Nanobody design against a Myxococcota inorganic diphosphatase

The starting design is a nanobody that meets its target, an inorganic diphosphatase from Myxococcota, mainly through CDR3. Residues are numbered sequentially along each chain, not by an antibody scheme.

Target sequence (possibly one domain of the enzyme): MDRRVEVVVEVPRFSPVKRGPSGAVEFISPLPAPFNYGSIPGTLAEDGEPRDVLLLGPRLPRGARGSGLVLGVVRFLDAGVPDPKVIAGERLGAFDRAQLEAFFHVYALAKRLAGRRPTRYEGFVAARDFAHIDALRL

Starting binder: QVQLQESGGGLVQPGGSLRLSCAASGSISSLKIMGWYRQAPGKQRELVAAINRRGSTNYADSVKGRFTISRDNAKNTVYLQMNSLKPEDTAVYYCTADKGFLSGEYWGQGTQVTVSS

This is the structural model for those sequences.
């Protein structure tokens, strides 16, 4: 029921900078995320991509290994294609929940203004509310 | 960065077919969503089709059943097979790609598709 995952951090919490494998800057975001973003090592989704994960809690540097409990999934639609994000951490309080939702709404709005439609936040599904965590292939 | 080059546009009669291709070059590791948008004169740019690296697709309602998007991940190339073309499909078609979450988008220069008798 409770599932702990390891996360390799790619973009530290509040960092505007996303770097490629060589360490070179690939993008500077006007909307830094209020969470660490990364992937779960050793996982492969249906087409070989590592599972994306957002790790709540203190900022970790790029390349660090963090851990957290699977708290749920953000449902996100990008250019009409589902792009779910696993949310991991120790707890998702009301403030953390509000930050998460505000970030994704603003992020989606920015993408739509750049011409990338349809793009939207479609809600959060708590881990206890989805029937098969195995469908995420964690 | 990433350069996108469209090809395959042109003039075709109603009912005809075209196949668009878009090849990505440059810093192309880890391209995630690739897709096609179109813009007719005086209209807003609209999604035609998109495909993620996992093969999940989305199509505009106006092209469902007539257009098919596909991609070759080894070549970082996305394709749009357009069948049963209608005059309403006349537009400049733009290729797009991204490198995922917290990243920007790349856009091609566009290729004209004209469906006319």
């Amino acid at each position: 029921m409770d599932r702990r995952v390891e996360v390799v951090v790619e973009v530290p919490r509040f960092s505007p900078v996303k770097r490629g494998p060589s360490g070179a800057v690939e993008f500077i975001s006007p909307l830094p995320a209020p969470f660490n973003y990364g992937s779960i090592p050793g996982t492969l989704a249906e087409d070989g991509e590592p599972r994306d994960v957002l790790l709540l809690g203190p900022r970790l540097p790029r390349g660090a290994r963090g851990s957290g409990l699977v708290l749920g999934v953000v449902r996100f639609l990008d250019a009409g294609v589902p792009d779910p994000k696993v949310i991991a951490g120790e707890r998702l309080g009301a403030f953390d929940r509000a930050q998460l939702e505000a970030f994704f709404h603003v992020y989606a709005l920015a993408k739509r203004l750049a011409g990338r439609r349809p793009t939207r936040y479609e809600g959060f599904v708590a881990a206890r509310d989805f029937a098969h965590i195995d469908a995420l292939r964690l | 960065q990433v350069q996108l080059q469209e090809s395959g546009g042109g003039l075709v009669q109603p009912g005809g077919s075209l196949r668009l291709s878009c090849a990505a070059s440059g810093s192309i590791s880890s391209l995630k969503i690739m897709g096609w948008y179109r813009q007719a004169p005086g209209k807003q740019r609209e999604l035609v089709a998109a495909i993620n690296r996992r093969g999940s697709t989305n199509y505009a309602d106006s092209v469902k059943g007539r257009f098919t998007i596909s991609r070759d991940n080894a070549k970082n190339t996305v394709y749009l097979q357009m069948n049963s073309l209608k005059p309403e499909d006349t537009a400049v078609y733009y290729c797009t790609a991204d490198k995922g979450f917290l990243s920007g988008e790349y856009w091609g220069q566009g290729t004209q598709v004209t469906v006319s008798s």

All structures and effects on binding here are computed predictions, not measurements.

In CDR3, F101 sits in a largely aromatic pocket formed by target F35, Y37, L54, K85, F103, F104 and Y107, with binder L102 alongside. Binder K99, D98 and E105 form salt bridges with target E26, R116 and K111, respectively. CDR2 lies against target D47, E49, G80 and V81, while the framework reaches target R116 to P118. Each trial changes the incumbent, the best binder so far.

After R54A+S103T, the binder is predicted to bind as before. In CDR2, alanine keeps the contact with target D47 and removes a positive charge near target R51. In CDR3, threonine retains the backbone hydrogen bond to target K111 and adds contact with K18, although binder K99 loses its hydrogen bond to that lysine. The starting design stays.

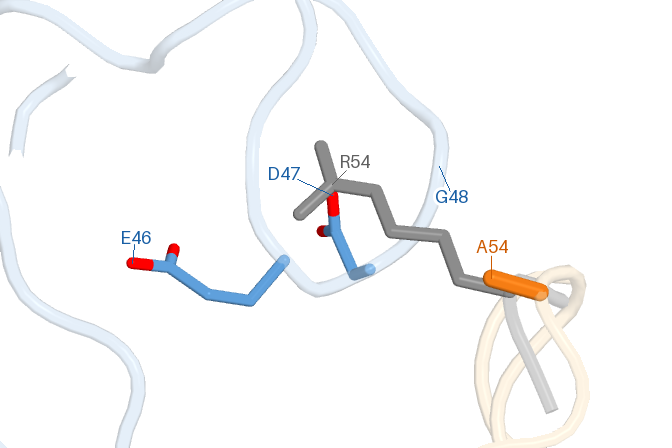
R54A near target E46, D47 and G48, with the old binder laid onto the new pose, the old side chain gray, the new one orange and target residues blue. Throughout, dashed lines are the polar contacts of just the one model drawn; some don't hold up in repeat predictions, and the text doesn't count them.

The binder is altered by R54Q+L102Y, and its predicted grip is kept as it was. Glutamine hydrogen-bonds to target D47. The larger tyrosine reaches target K18, S29 and the backbone of S15, but gives up leucine's contacts with target F103 and Y107. The gains may simply offset the losses, and neither change is kept.

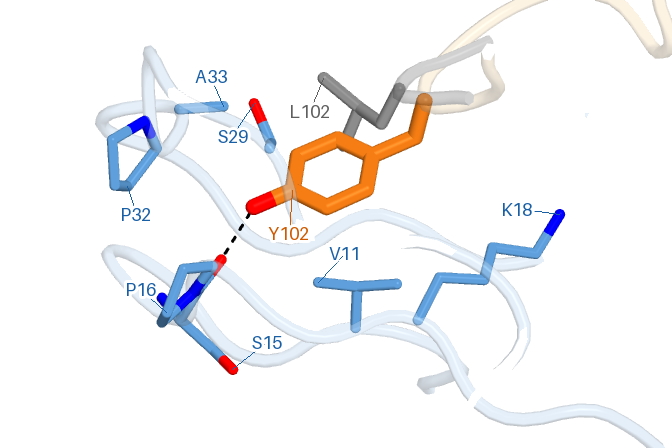
L102Y among target V11, S15, K18, S29 and A33.

Predicted affinity for F101Y is unaltered. Tyrosine touches the same pocket residues as phenylalanine, and its backbone hydrogen-bonds to target Y37 instead of K18. The pocket appears to accept a hydroxyl without rewarding it, so phenylalanine stays.

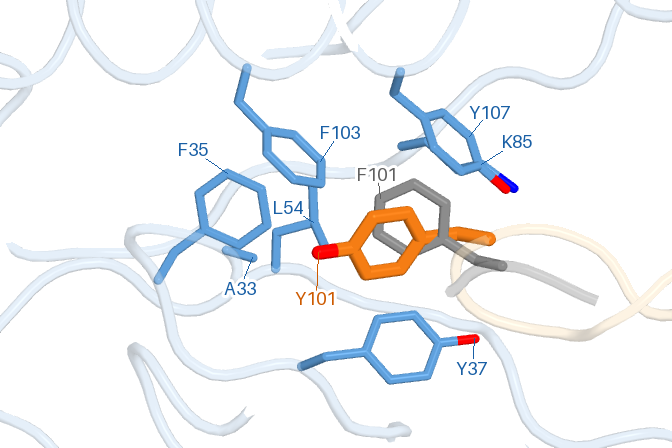
F101Y among target F35, Y37, L54, K85, F103 and Y107.

The M34V+S103H+E105Y variant has modelled binding on par with the incumbent's. Binder position 34, in CDR1, makes no consistent target contact either way. Histidine hydrogen-bonds to target E26, while tyrosine trades the K111 salt bridge for packing against target K111, A114 and R116. That bridge seems replaceable in this combination, but nothing is carried forward.

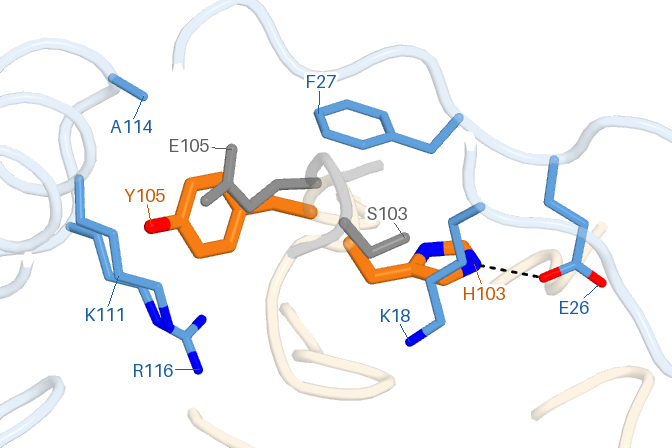
E105Y and S103H with target K18, E26, K111, A114 and R116.

After S56D+K99R+F101L, the binder is expected to bind much as it did. The CDR2 aspartate rests against target P82, and arginine preserves the salt bridge to target E26. Leucine reaches most of the pocket, missing target K85, which suggests that hydrophobic bulk matters more there than a ring. The incumbent stands.

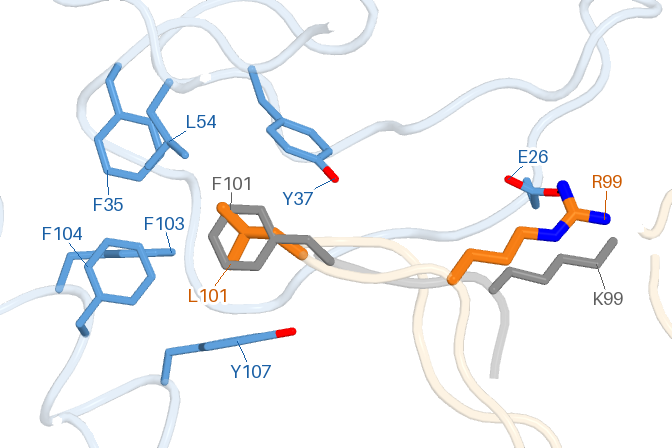
F101L and K99R with target E26, F35, Y37, L54, F103, F104 and Y107.

With R54H+S103Y, the binder's expected grip stays the same. Histidine leaves target D47 for R137, and tyrosine lies against target K18 without serine's backbone hydrogen bond to K111. Both binder positions appear tolerant, and the changes are dropped.

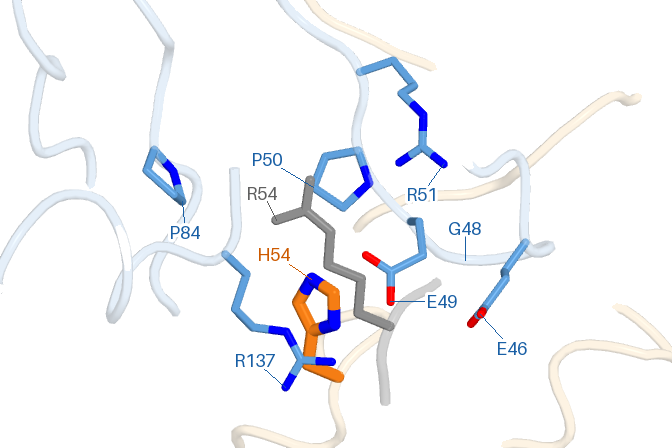
R54H near target E46, E49, R51 and R137.

Predicted affinity for I33T+T96R+E105L is severely compromised. The variant has no reliable pose, so only the old contacts offer clues. Binder I33 lay against target D78, T96 grazed R116, and E105 paired with K111. Adding an arginine while removing an acid beside this basic patch is plausibly unfavorable, but no single change can be blamed, and all are discarded.

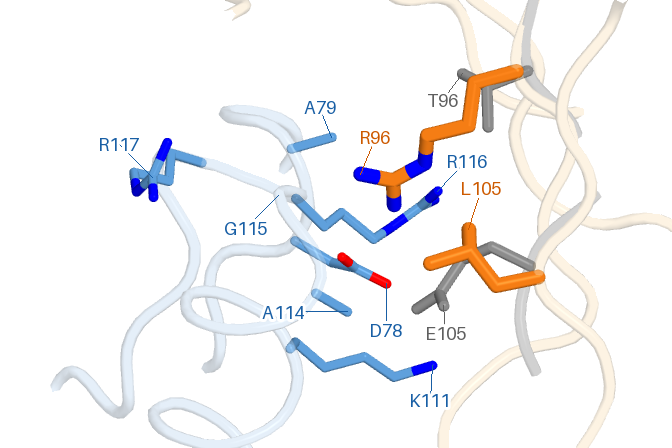
E105L and T96R near target D78, K111, R116 and R117, with the variant laid onto the earlier design's pose.

The D98E variant is predicted to bind about as well as the incumbent. The longer acid moves its salt bridge from target R116 to K111, but now lies near target D83 as well as D78. Either acid seems to meet both attraction and repulsion here, and the change is not kept.

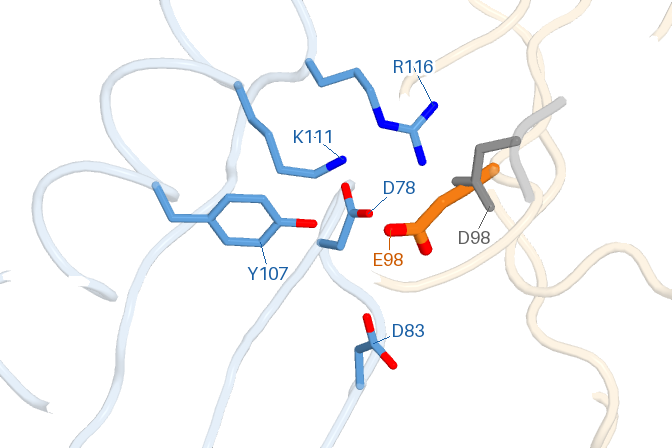
D98E among target D78, D83, K111 and R116.

After R53S+E105D, the binder is predicted to bind more tightly. Serine gives up most of arginine's contact with target D47 and E49. The shorter aspartate forms salt bridges with both target K111 and R116, where glutamate bridged only K111. That pairing is a plausible source of the gain, though the changes are not tested separately. This variant becomes the incumbent.

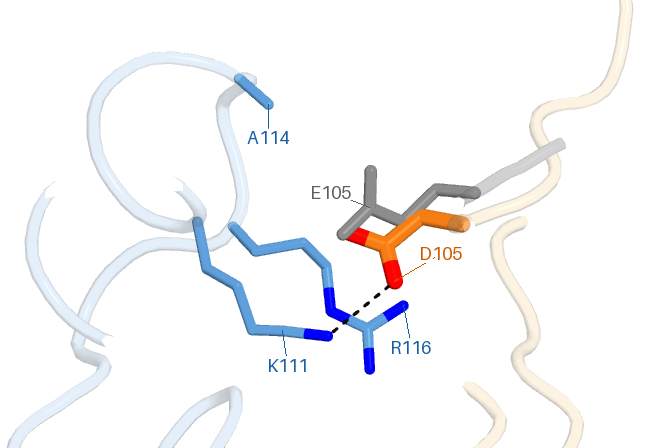
E105D with target K111, A114 and R116.

The binder is altered by M34V+D98Y+G104P, and its predicted grip is tightened. Tyrosine gives up salt bridges to target K111 and R116, but removes a negative charge beside target D78 and hydrogen-bonds to D83 and K85. A neutral hydroxyl, able to donate and accept, suits such mixed charges. Proline settles against target F27, which glycine only brushed, and may stiffen CDR3. Valine still has no regular target contact. The credit cannot be divided, and all three changes are carried forward.

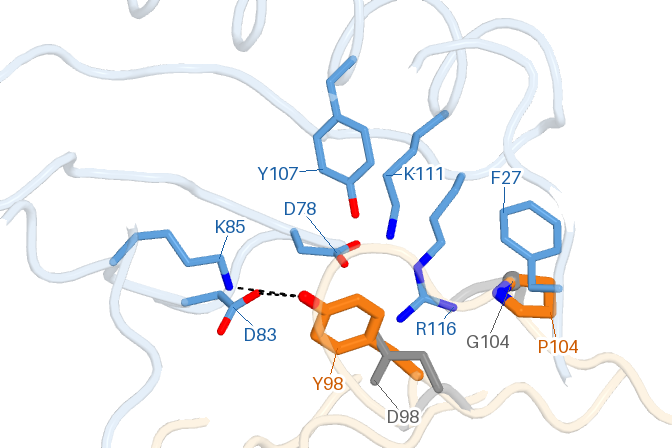
D98Y and G104P with target F27, D78, D83, K85, K111 and R116.

Predicted affinity for T57I+K99T+G100K is essentially unchanged. Isoleucine, like the CDR2 threonine before it, only skims target V81. The binder loses its salt bridge to target E26, while the new lysine gains one to E10 but sits near the like-charged target K18. This looks like an even trade, and the incumbent stays.

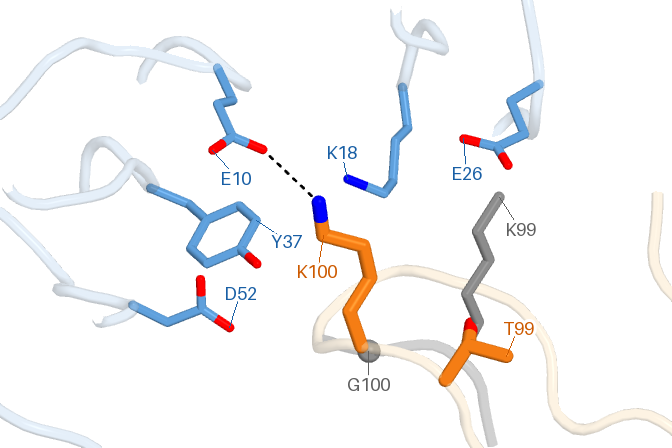
G100K and K99T with target E10, K18, E26 and Y37.

The A50L+D105E variant has modelled binding far weaker than the incumbent's. Glutamate keeps the salt bridge to target K111 but loses the one to R116. In CDR2, leucine contacts target A79 where alanine touched V81, and binder I33, Y37 and L47 lose their contacts with target D78 and A79. The extra bulk may displace this target loop, though either change could be responsible. Both are rejected.

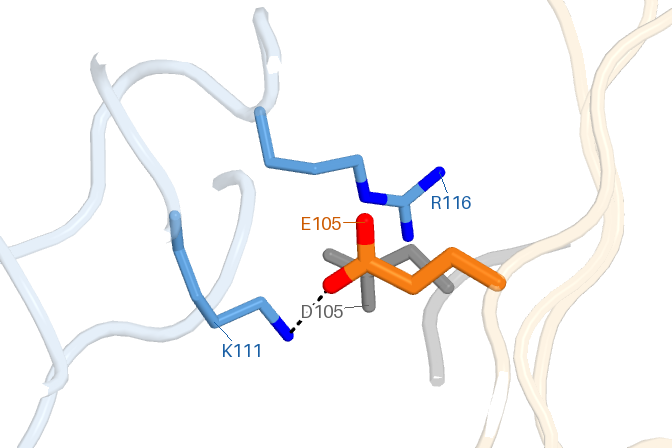
D105E with target K111 and R116.

After N58L, the binder is expected to bind far more loosely. Leucine still touches target G80 but cannot make asparagine's hydrogen bond to the backbone of target A79. Binder I33, Y37 and L47 again lose contact with target D78 and A79, suggesting that this polar CDR2 side chain helps seat the whole loop. Asparagine stays.

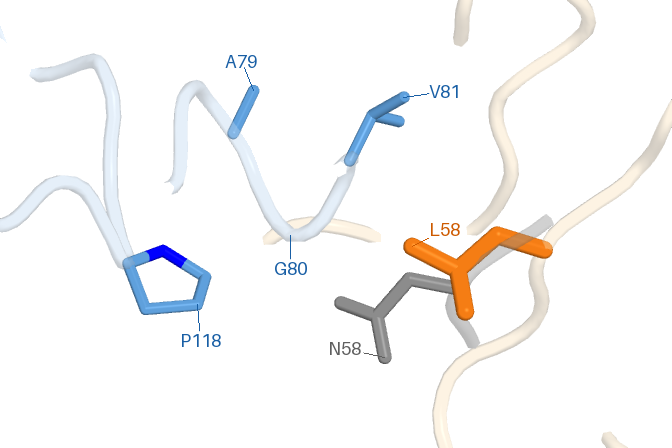
N58L beside target A79, G80, V81 and P118.

The change Y98K loosens the binder's predicted grip. Lysine forms salt bridges with target D78 and D83, but approaches target K111 and loses tyrosine's hydrogen bond to K85. Binder N58 also loses its bond to target A79. Like the acids before it, a base here meets like charges as well as opposite ones, which may explain why tyrosine fares better and is retained.

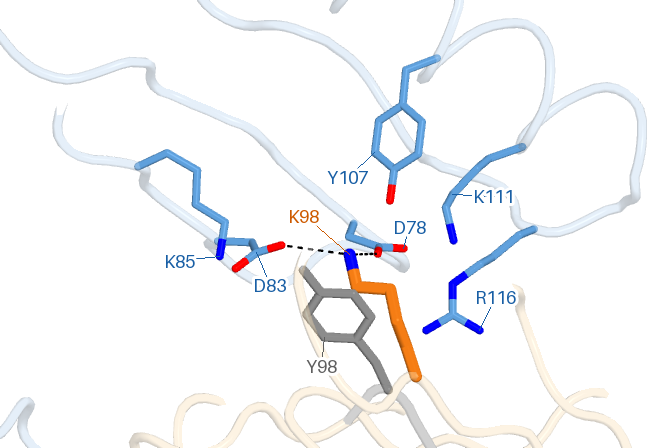
Y98K among target D78, D83, K85, K111 and R116.

Predicted affinity for S53R+R54E is unaltered. The restored arginine forms a salt bridge with target D47 in place of serine's hydrogen bond, and glutamate finds no lasting partner. The extra charge pair brings no evident benefit, and the incumbent remains.

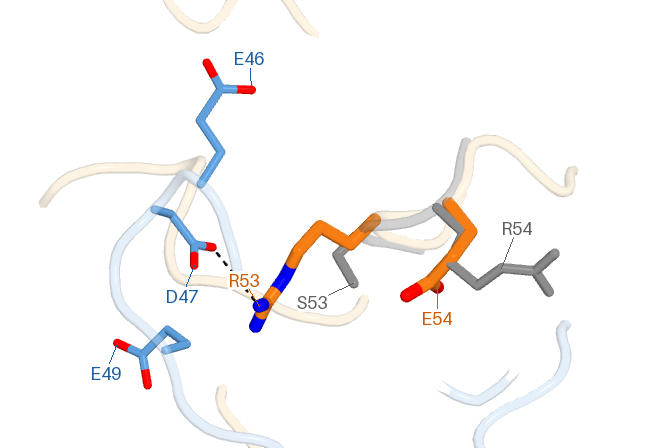
R54E and S53R near target E46, D47 and E49.

The A50P+Y98F+F101N variant is predicted to bind far more weakly than the incumbent. Proline keeps contact with target V81, but phenylalanine lacks the hydroxyl that bonded to target D83 and K85. Asparagine hydrogen-bonds to target E10 and, of the pocket residues, touches only Y37. Vacating that hydrophobic pocket is a likely cost, though it is not isolated from the other changes. None is kept.

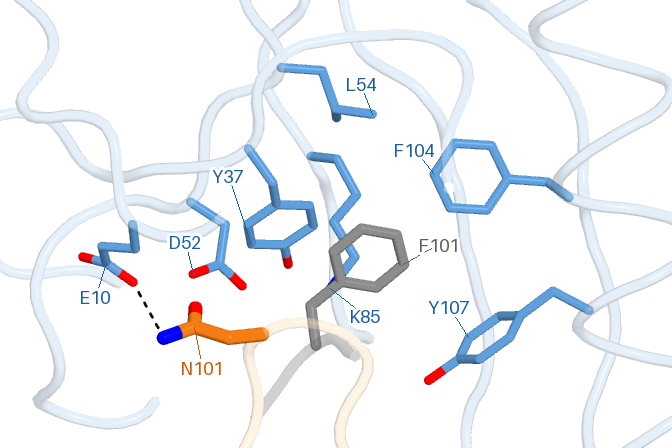
F101N with target E10, Y37, L54, K85, F104 and Y107.

After R54A, the binder is predicted to bind more tightly. Arginine only brushed target D47, whereas alanine rests against target E46. Binder S53 trades its hydrogen bond to D47 for contact with E46, and binder K32 in CDR1 gains a salt bridge to target D47. A small side chain may let these loops settle closer. The same change brought no gain alongside S103T in the starting design, so its value seems to depend on context. It is carried forward.

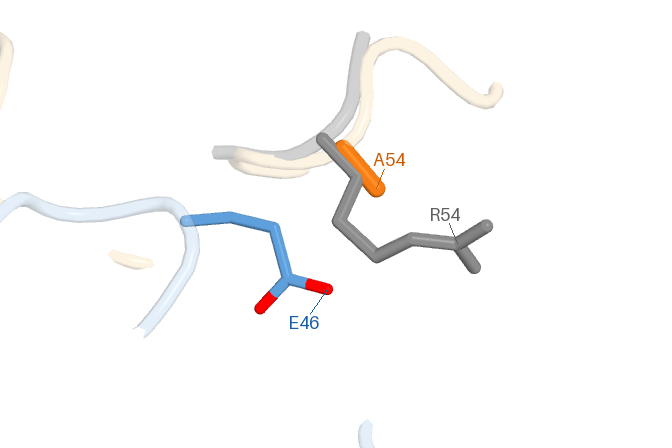
R54A against target E46.

The best design overall is this variant, carrying M34V+R53S+R54A+D98Y+G104P+E105D. It is predicted to bind far better than the starting design, and its interface is modelled with confidence.

Final binder: QVQLQESGGGLVQPGGSLRLSCAASGSISSLKIVGWYRQAPGKQRELVAAINSAGSTNYADSVKGRFTISRDNAKNTVYLQMNSLKPEDTAVYYCTAYKGFLSPDYWGQGTQVTVSS

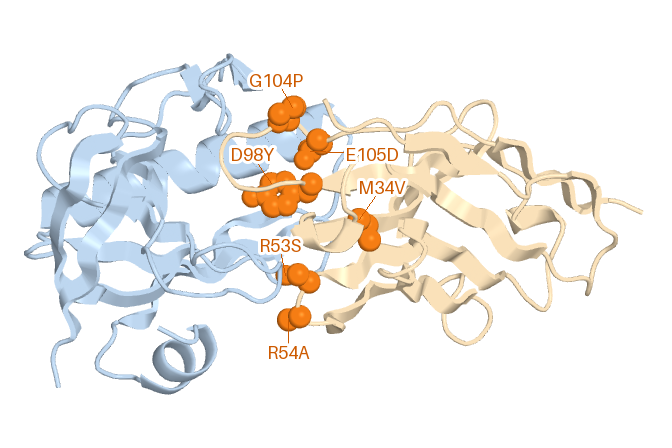
The whole final complex, with the target pale blue, the binder pale orange and side chains that differ from the start as orange spheres.

The predictions favor a large hydrophobic side chain at binder position 101, filling the pocket around target F35, Y37, F103, F104 and Y107. Phenylalanine and tyrosine serve, as does leucine in the one combination tried. At binder position 98 they favor tyrosine, whose hydroxyl links target D83 and K85, over a charged residue. The best design also uses binder D105 to bridge target K111 and R116, and P104 against target F27, although neither is tested alone.

Along the target loop from D78 to P82, the predictions favor keeping binder N58 and the packing of I33, Y37, L47 and A50. Small residues at binder positions 53 and 54 suit the acidic edge at target E46 and D47 in the final design, where binder K32 supplies the positive charge. Binder positions 99, 102 and 103 appear more forgiving.

The clearest changes to avoid are leucine at binder position 58 and lysine at 98. On the weaker evidence of combined changes, the predictions also disfavor a small polar residue at 101, extra bulk at 50 and added positive charge facing target K111 and R116.